Interviewer: The target is a winged helix-turn-helix transcriptional regulator from Cyanophyceae.

Target sequence: MEMNLSPDELESLANRFKILGEPARLQILSSICGGERNVQEICDRTGLNQANVSKHLRLLKDAKIVACKRVGVCRYYRVIDPDLLGLCVSARHLLQDRKILAHS

Starting minibinder: SPQPAPSDVRRLKRLIAEFNGLLGEMGRLKVAGDAPGMLRTLDKIYSVARKISPLARKMARDVREAEAALQ

Predicted starting complex, target first:
Amino acid sequence: MEMNLSPDELESLANRFKILGEPARLQILSSICGGERNVQEICDRTGLNQANVSKHLRLLKDAKIVACKRVGVCRYYRVIDPDLLGLCVSARHLLQDRKILAHS
Amino acid sequence: SPQPAPSDVRRLKRLIAEFNGLLGEMGRLKVAGDAPGMLRTLDKIYSVARKISPLARKMARDVREAEAALQ
Repeated sequence: MEMNLSPDELESLANRFKILGEPARLQILSSICGGERNVQEICDRTGLNQANVSKHLRLLKDAKIVACKRVGVCRYYRVIDPDLLGLCVSARHLLQDRKILAHS
Repeated sequence: SPQPAPSDVRRLKRLIAEFNGLLGEMGRLKVAGDAPGMLRTLDKIYSVARKISPLARKMARDVREAEAALQ
């Protein structure tokens, strides 16, 4: 089967997988897989600075992978992509309770 | 019209097929409740995605450069 991939199609593929495969975004997604977190909590868990985290959260929000909600004066981010990243975030959350697995 | 290098097309096809297979496996592991399996599969999904993106961008650039050379 021969694929005749146009540059536009290739760019669309590249952009989609860049969002999924960027190391800093993976760290951020992993840090919120267990629940909602604000920017400071994400910085603390990832070791990334606030400007870097805020930039990636905006990109993830614009791609509809995460959502932001306000709780008091803080903004909390959560994963909202149910088809691809929702499954992956659920797996990460389950395994963050590795204490259970270690007791077997 | 110019096309990506055949070796790049073959590699991209393999990576996309691997990614789609991993998504299917994630779905089965979720139904089975296999949390360790889901974590291993998630790591593979991220690894494959990190290979697909730069390859696709390189291929797009190569085709655009070839198109520009024909004008």

All structures and binding outcomes here are predictions, with no measured affinities behind them.

What comes of the first step, I to V at position 16 of the binder?

Designer: It is computed to be neutral, so the starting design remains the parent, the best design so far, on which the next replacement is made. I16, in the binder's first helix, only grazes target L13, and the shorter valine has no lasting contact. There seems to be little to lose here.

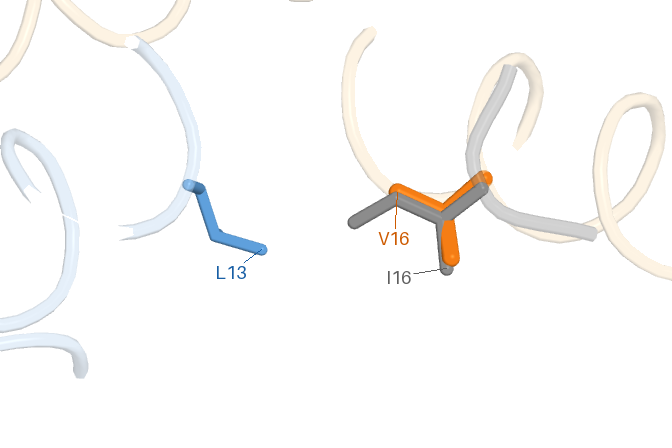
I to V at position 16 near target L13, with the old side chain gray, the new one orange and target residues blue. Here and below, any dashes link polar atoms that lie close in one sampled model; the text follows the consensus of the predictions, so the two can differ.

Interviewer: What about A to L at position 56 together with M to F at position 59?

Designer: That variant is expected to be a weaker binder and is dropped. In the parent's second helix, A56 lies against target L10, L13 and A14, and M59 against target L10. The variant cannot be placed reliably on the target. Extra bulk may crowd a close fit, but this step cannot separate the two replacements.

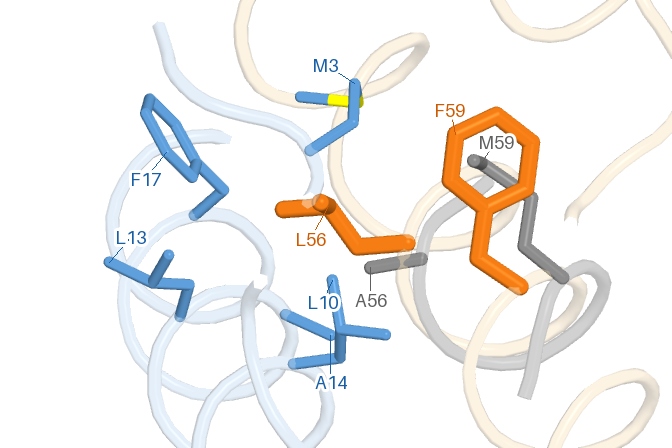
A to L at position 56 and M to F at position 59, with target M3, L10, L13, A14 and F17.

Interviewer: How does reversing a charge fare, with R to E at position 57?

Designer: Predicted binding is about the same, and the parent stays. R57, in the second helix, forms a salt bridge with target E11, hydrogen bonds to N15 and rests on A14. Glutamate keeps only the A14 contact, and the binder shifts on the target. Those polar links apparently add little overall.

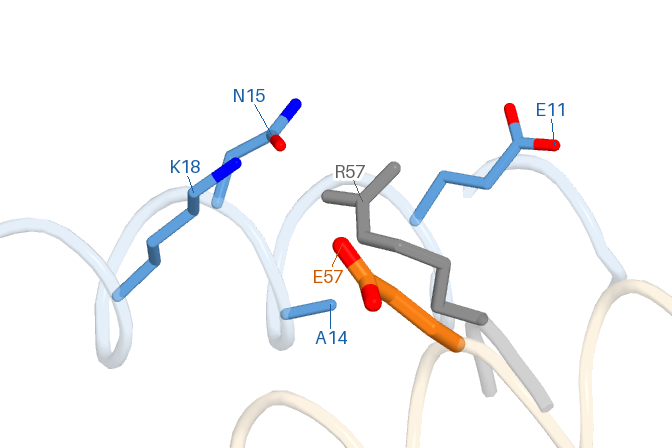
R to E at position 57, with target E11, A14, N15 and K18.

Interviewer: And F to N at position 19, in the first helix?

Designer: The computed effect is neutral, so F19 is retained. Its ring lies against target F17 and L20, whereas asparagine reaches only F17. Meanwhile binder V9 picks up target L5, and binder Y46 picks up target P23, which may offset the lost hydrophobic contact.

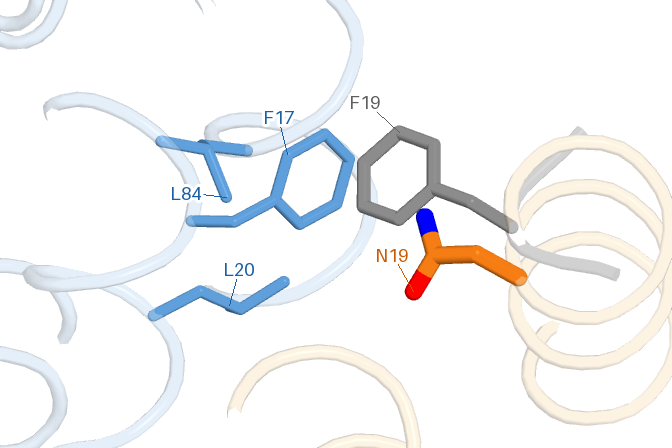
F to N at position 19, with target F17, L20 and L84.

Interviewer: What does R to Q at position 57 do?

Designer: It is expected to bind about as well as the parent, which stays. Glutamine gives up the links to target E11 and N15 and just brushes A14, while binder L23 gains contact with target L87. With both an acidic and a neutral residue tolerated, positive charge seems unnecessary here.

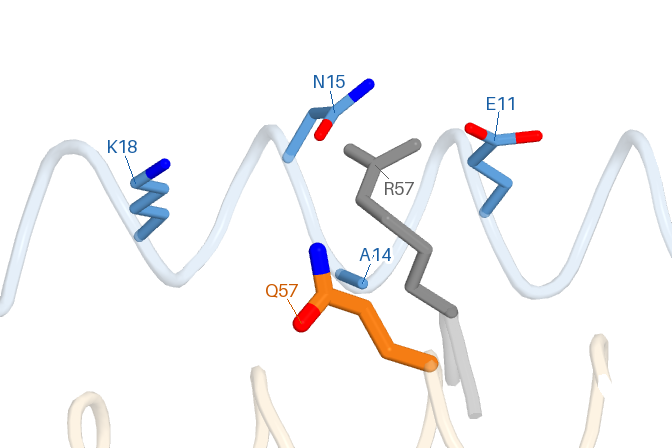
R to Q at position 57, with target E11, A14, N15 and K18.

Interviewer: How about S to L at position 53, in the second helix?

Designer: This is computed to be unfavorable, so serine stays. S53 nestles among target A14, F17 and K18 and hydrogen bonds to the backbone of A14. With leucine, no dependable bound arrangement emerges. Leucine is larger and lacks the hydroxyl, so crowding, the lost bond or both could be responsible.

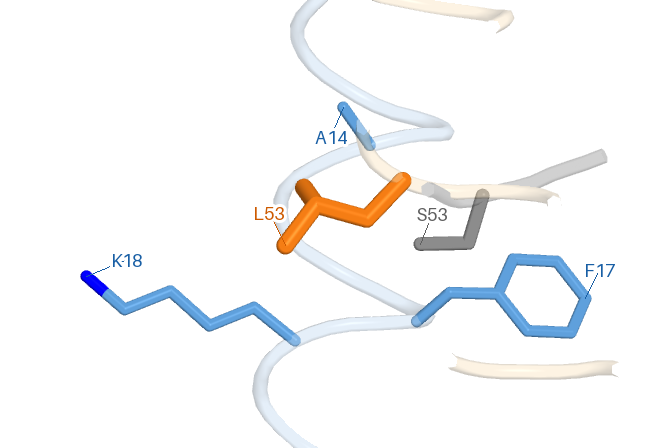
S to L at position 53, with target A14, F17 and K18.

Interviewer: What happens with A to V at position 56 alone?

Designer: A weaker binder is expected, and the parent keeps alanine. The close fit against target L10, L13 and A14 gives way to an uncertain placement. Valine is branched and less suited to a helix. Taken with the earlier pair containing leucine, this suggests room for little more than a methyl group.

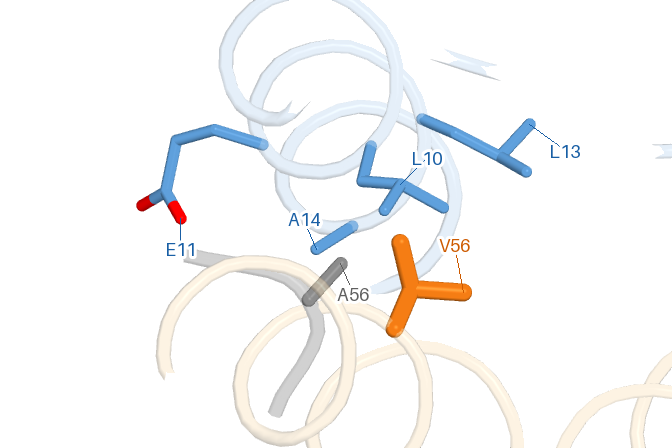
A to V at position 56, with target L10, E11, L13 and A14.

Interviewer: And A to Y at position 49, combined with M to H at position 59?

Designer: The pair is computed to be unfavorable and is discarded. Along the second helix, A49 meets target F17 and L20, and M59 covers target L10. The variant has no trustworthy bound structure. Tyrosine may be too large, or histidine too polar for a leucine neighbor, but neither is tested alone.

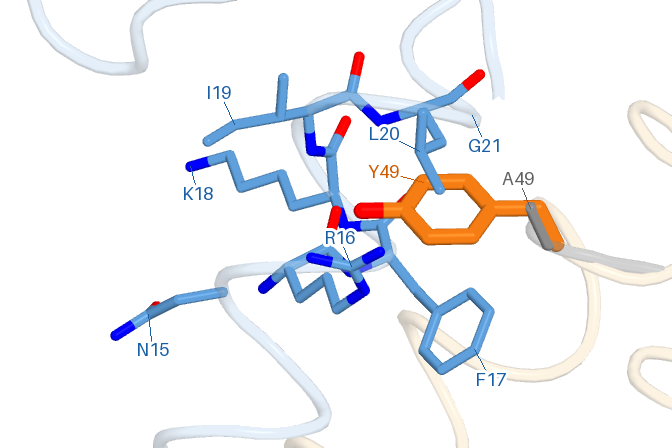
A to Y at position 49, with the variant laid onto the parent's pose beside target residues including F17, L20 and G21.

Interviewer: What follows from S to G at position 47?

Designer: Predicted binding is essentially unchanged, so the parent stands. Neither residue at this second-helix position holds a contact with the target. Binder R50 gains a hydrogen bond to the backbone of target G21, without an evident net benefit.

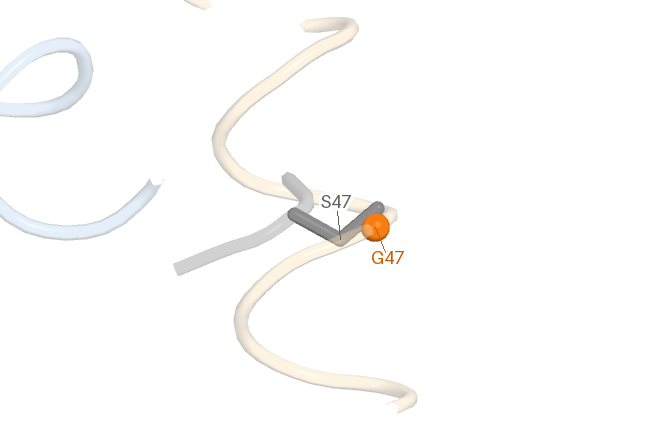
S to G at position 47, with no target residue close enough to be drawn.

Interviewer: Suppose S to L at position 53 comes with R to K at position 64?

Designer: That combination is expected to be a weaker binder and is set aside. In the parent, S53 fits against target A14, F17 and K18. R64, farther along the helix, touches target P7 and forms salt bridges with D8 and E11. The variant's placement is unresolved. Leucine was already unfavorable alone, so it could explain the result, leaving lysine's effect unknown.

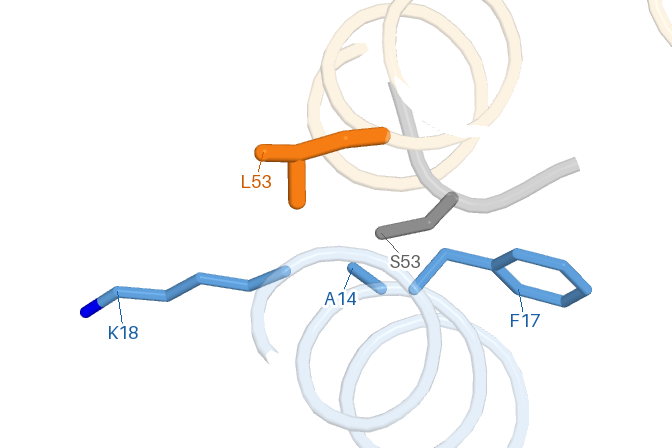
S to L at position 53 in the paired variant, with target A14, F17 and K18.

Interviewer: How does K to V at position 30 compare?

Designer: It is computed to be level with the parent and is not kept. K30, in the first helix, has no persistent target contact at this stage, while valine leans on target S90. An added contact does not necessarily improve a design.

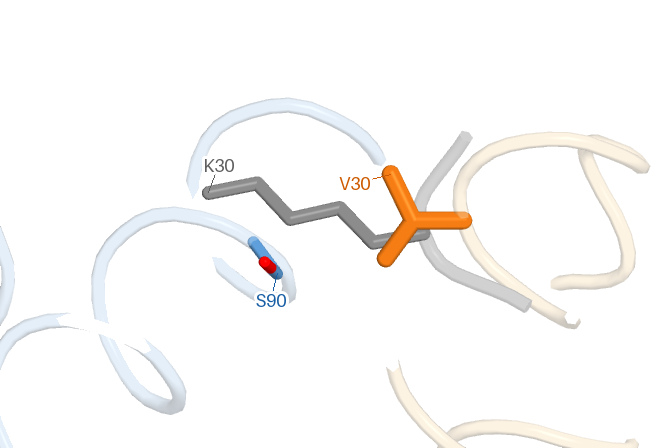
K to V at position 30 near target S90, with the old binder laid onto the new pose.

Interviewer: And P to I at position 4?

Designer: No real change in binding is predicted, and proline stays. This position lies in a loop near the binder's N terminus, where either residue merely skims target L5 and L10. Isoleucine is probably too loosely engaged for its hydrophobic surface to matter.

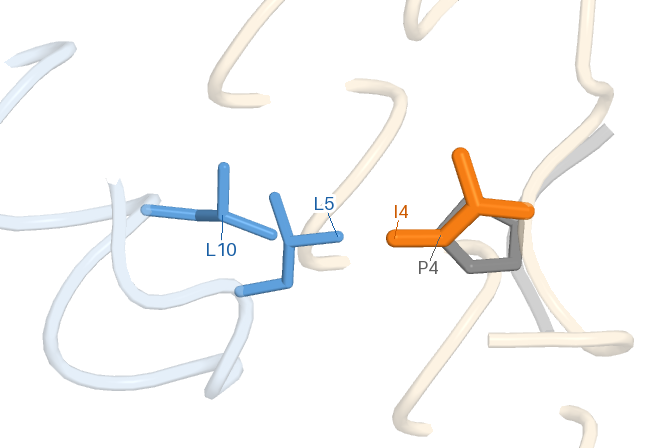
P to I at position 4, with target L5 and L10.

Interviewer: What about A to R at position 35?

Designer: This replacement is computed to be favorable, and the variant becomes the parent. A35, early in the second helix, hardly reaches target L94. Arginine lies against L94 and forms a salt bridge with target D97, plausibly because it combines a long hydrocarbon stem with a charged tip. Binder L23 also gains contact with target L87.

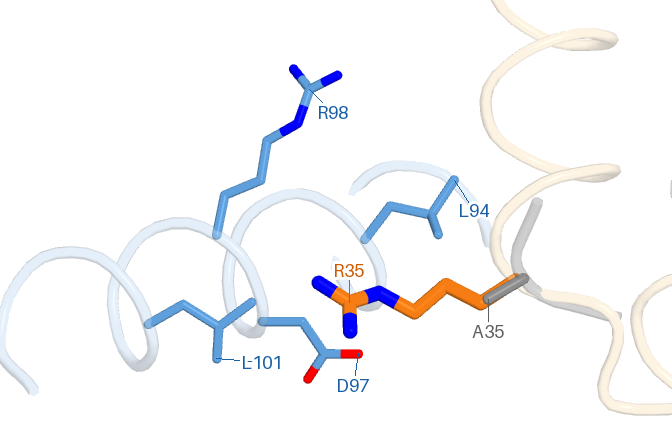
A to R at position 35, with target L94, D97, R98 and L101 and the old binder laid onto the new pose.

Interviewer: From that parent, what does R to N at position 35 give?

Designer: Binding is expected to be similar, so R35 is carried forward. Asparagine trades the contacts with target L94 and D97 for a hydrogen bond to target H93. The salt bridge therefore looks dispensable, and a polar side chain that reaches farther than alanine may be enough.

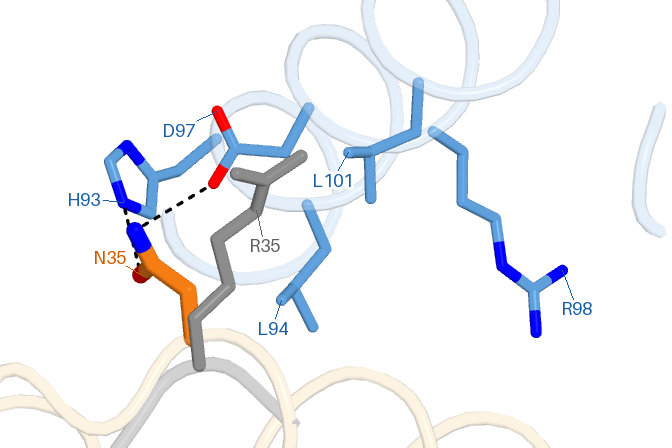
R to N at position 35, with target H93, L94, D97, R98 and L101.

Interviewer: How do L to W at position 12 and A to H at position 60 fare together?

Designer: They are computed to be strongly unfavorable, and neither is kept. L12, in the first helix, rests on target L13, while A60, in the second, sits against target P7 and L10. No convincing complex emerges for the variant. Both replacements put rings where smaller side chains fit, so crowding is plausible, though either could be the cause.

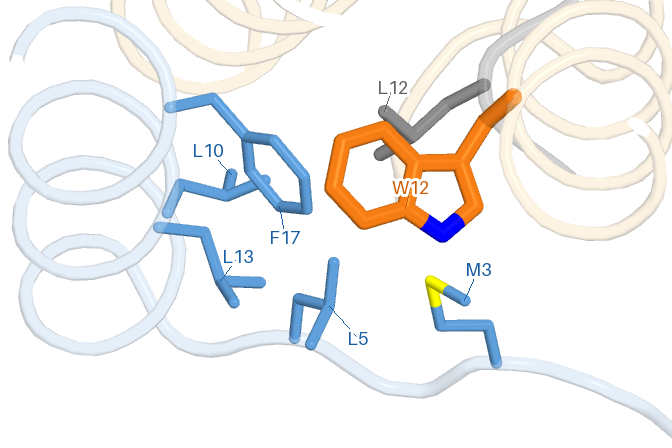
L to W at position 12, with target M3, L5, L10, L13 and F17.

Interviewer: What is the result of Y to A at position 46?

Designer: The variant is expected to be a much stronger binder and becomes the parent, with R35 retained. Y46, in the second helix, contacts target P23 and L26. Alanine keeps P23 and meets G21, while binder R50 gains a hydrogen bond to that glycine's backbone. Removing the ring may let the helix settle closer. The same bond appeared without benefit in the step at position 47, so it is unlikely to be the whole explanation.

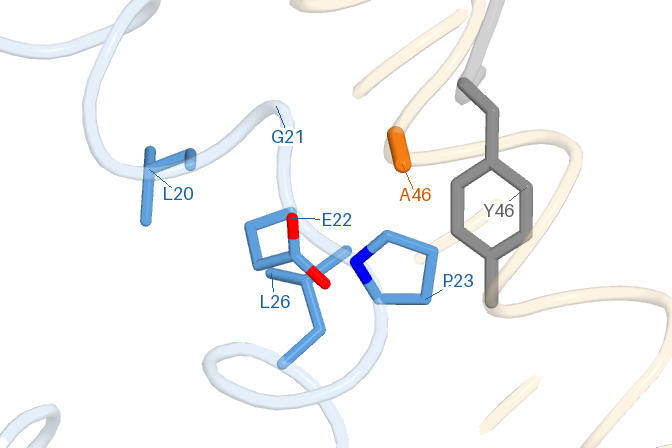
Y to A at position 46, with target L20, G21, E22, P23 and L26.

Interviewer: And M to A at position 26 along with R to K at position 57?

Designer: Together they are computed to be favorable, and both pass into the new parent. M26, in the first helix, grazes target S30 and L87, and alanine grazes only L87. K57 lacks arginine's salt bridge and hydrogen bond, just brushing target E11 and A14. Elsewhere, binder R28 gains target L94 and binder V31 gains target S90, while binder A60 loses target E11. The first helix may seat better, but neither replacement can be credited alone.

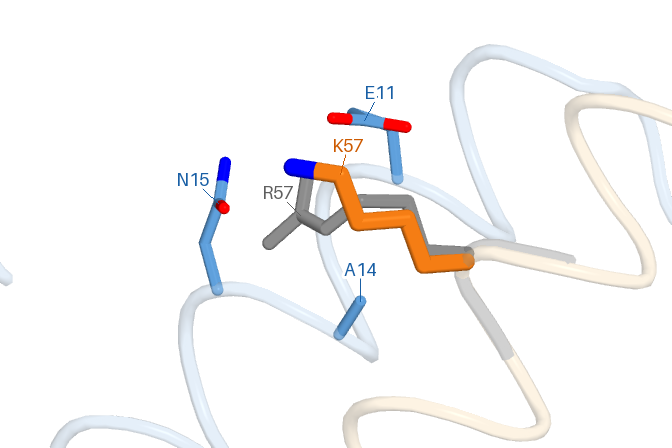
R to K at position 57, with target E11, A14 and N15.

Interviewer: What does R to H at position 35 do in this parent?

Designer: It is computed to be neutral, so arginine remains. R35 now only skims target Q27, R45 and T46, and histidine has no stable contact. These neighbors differ from the earlier ones, suggesting that this end of the binder sits differently and depends little on position 35.

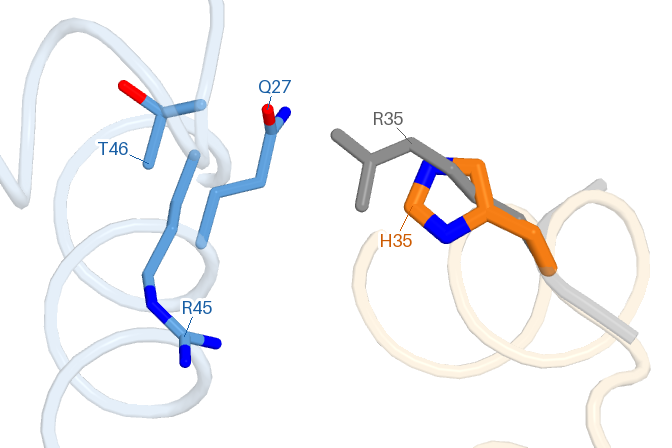
R to H at position 35, with target Q27, R45 and T46.

Interviewer: Which design ranks best overall?

Designer: It is the one with M to A at position 26, A to R at position 35, Y to A at position 46 and R to K at position 57. It is expected to be a much stronger binder than the start, and its interface is modelled with confidence.

Final sequence: SPQPAPSDVRRLKRLIAEFNGLLGEAGRLKVAGDRPGMLRTLDKIASVARKISPLAKKMARDVREAEAALQ

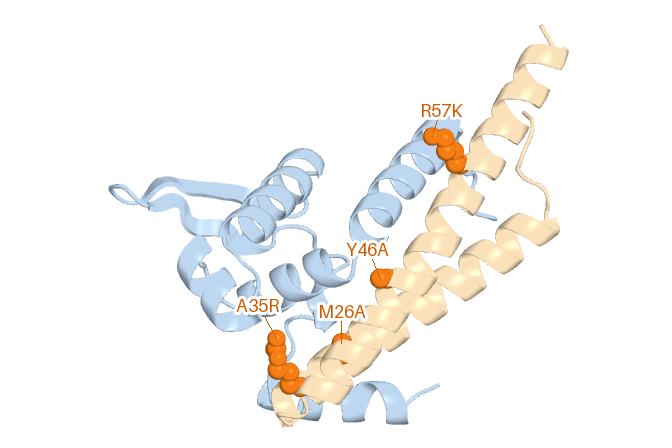
The whole final complex, with the target pale blue, the binder pale orange and side chains that differ from the start as orange spheres.

Interviewer: So what does this target want from a binder?

Designer: The predictions favor small side chains along the contacting face of the binder's second helix. That means A46 against target G21, E22 and P23, S53 bonded to the backbone of target A14, and A56 against target L13 and A14. Binder A49 and A60 fit this pattern, although their replacements come only in pairs.

Larger hydrophobic residues surround that face in the model. Binder L12 meets target L13, binder F19 and I52 meet target F17, binder L42 and I45 meet target L26, and binder M59 meets target L10. Binder L23 and V31 extend the interface over the target's stretch from L84 to L94, and binder R64 pairs with target D8 and E11. Most of these are not tested individually, and position 19 tolerates asparagine.

The predictions leave latitude at positions 35 and 57, where several polar side chains serve and salt bridges appear optional. What they chiefly disfavor is bulk at positions 46, 53 and 56, and possibly 49 and 60, where the binder's helix seems to need a close approach to the target.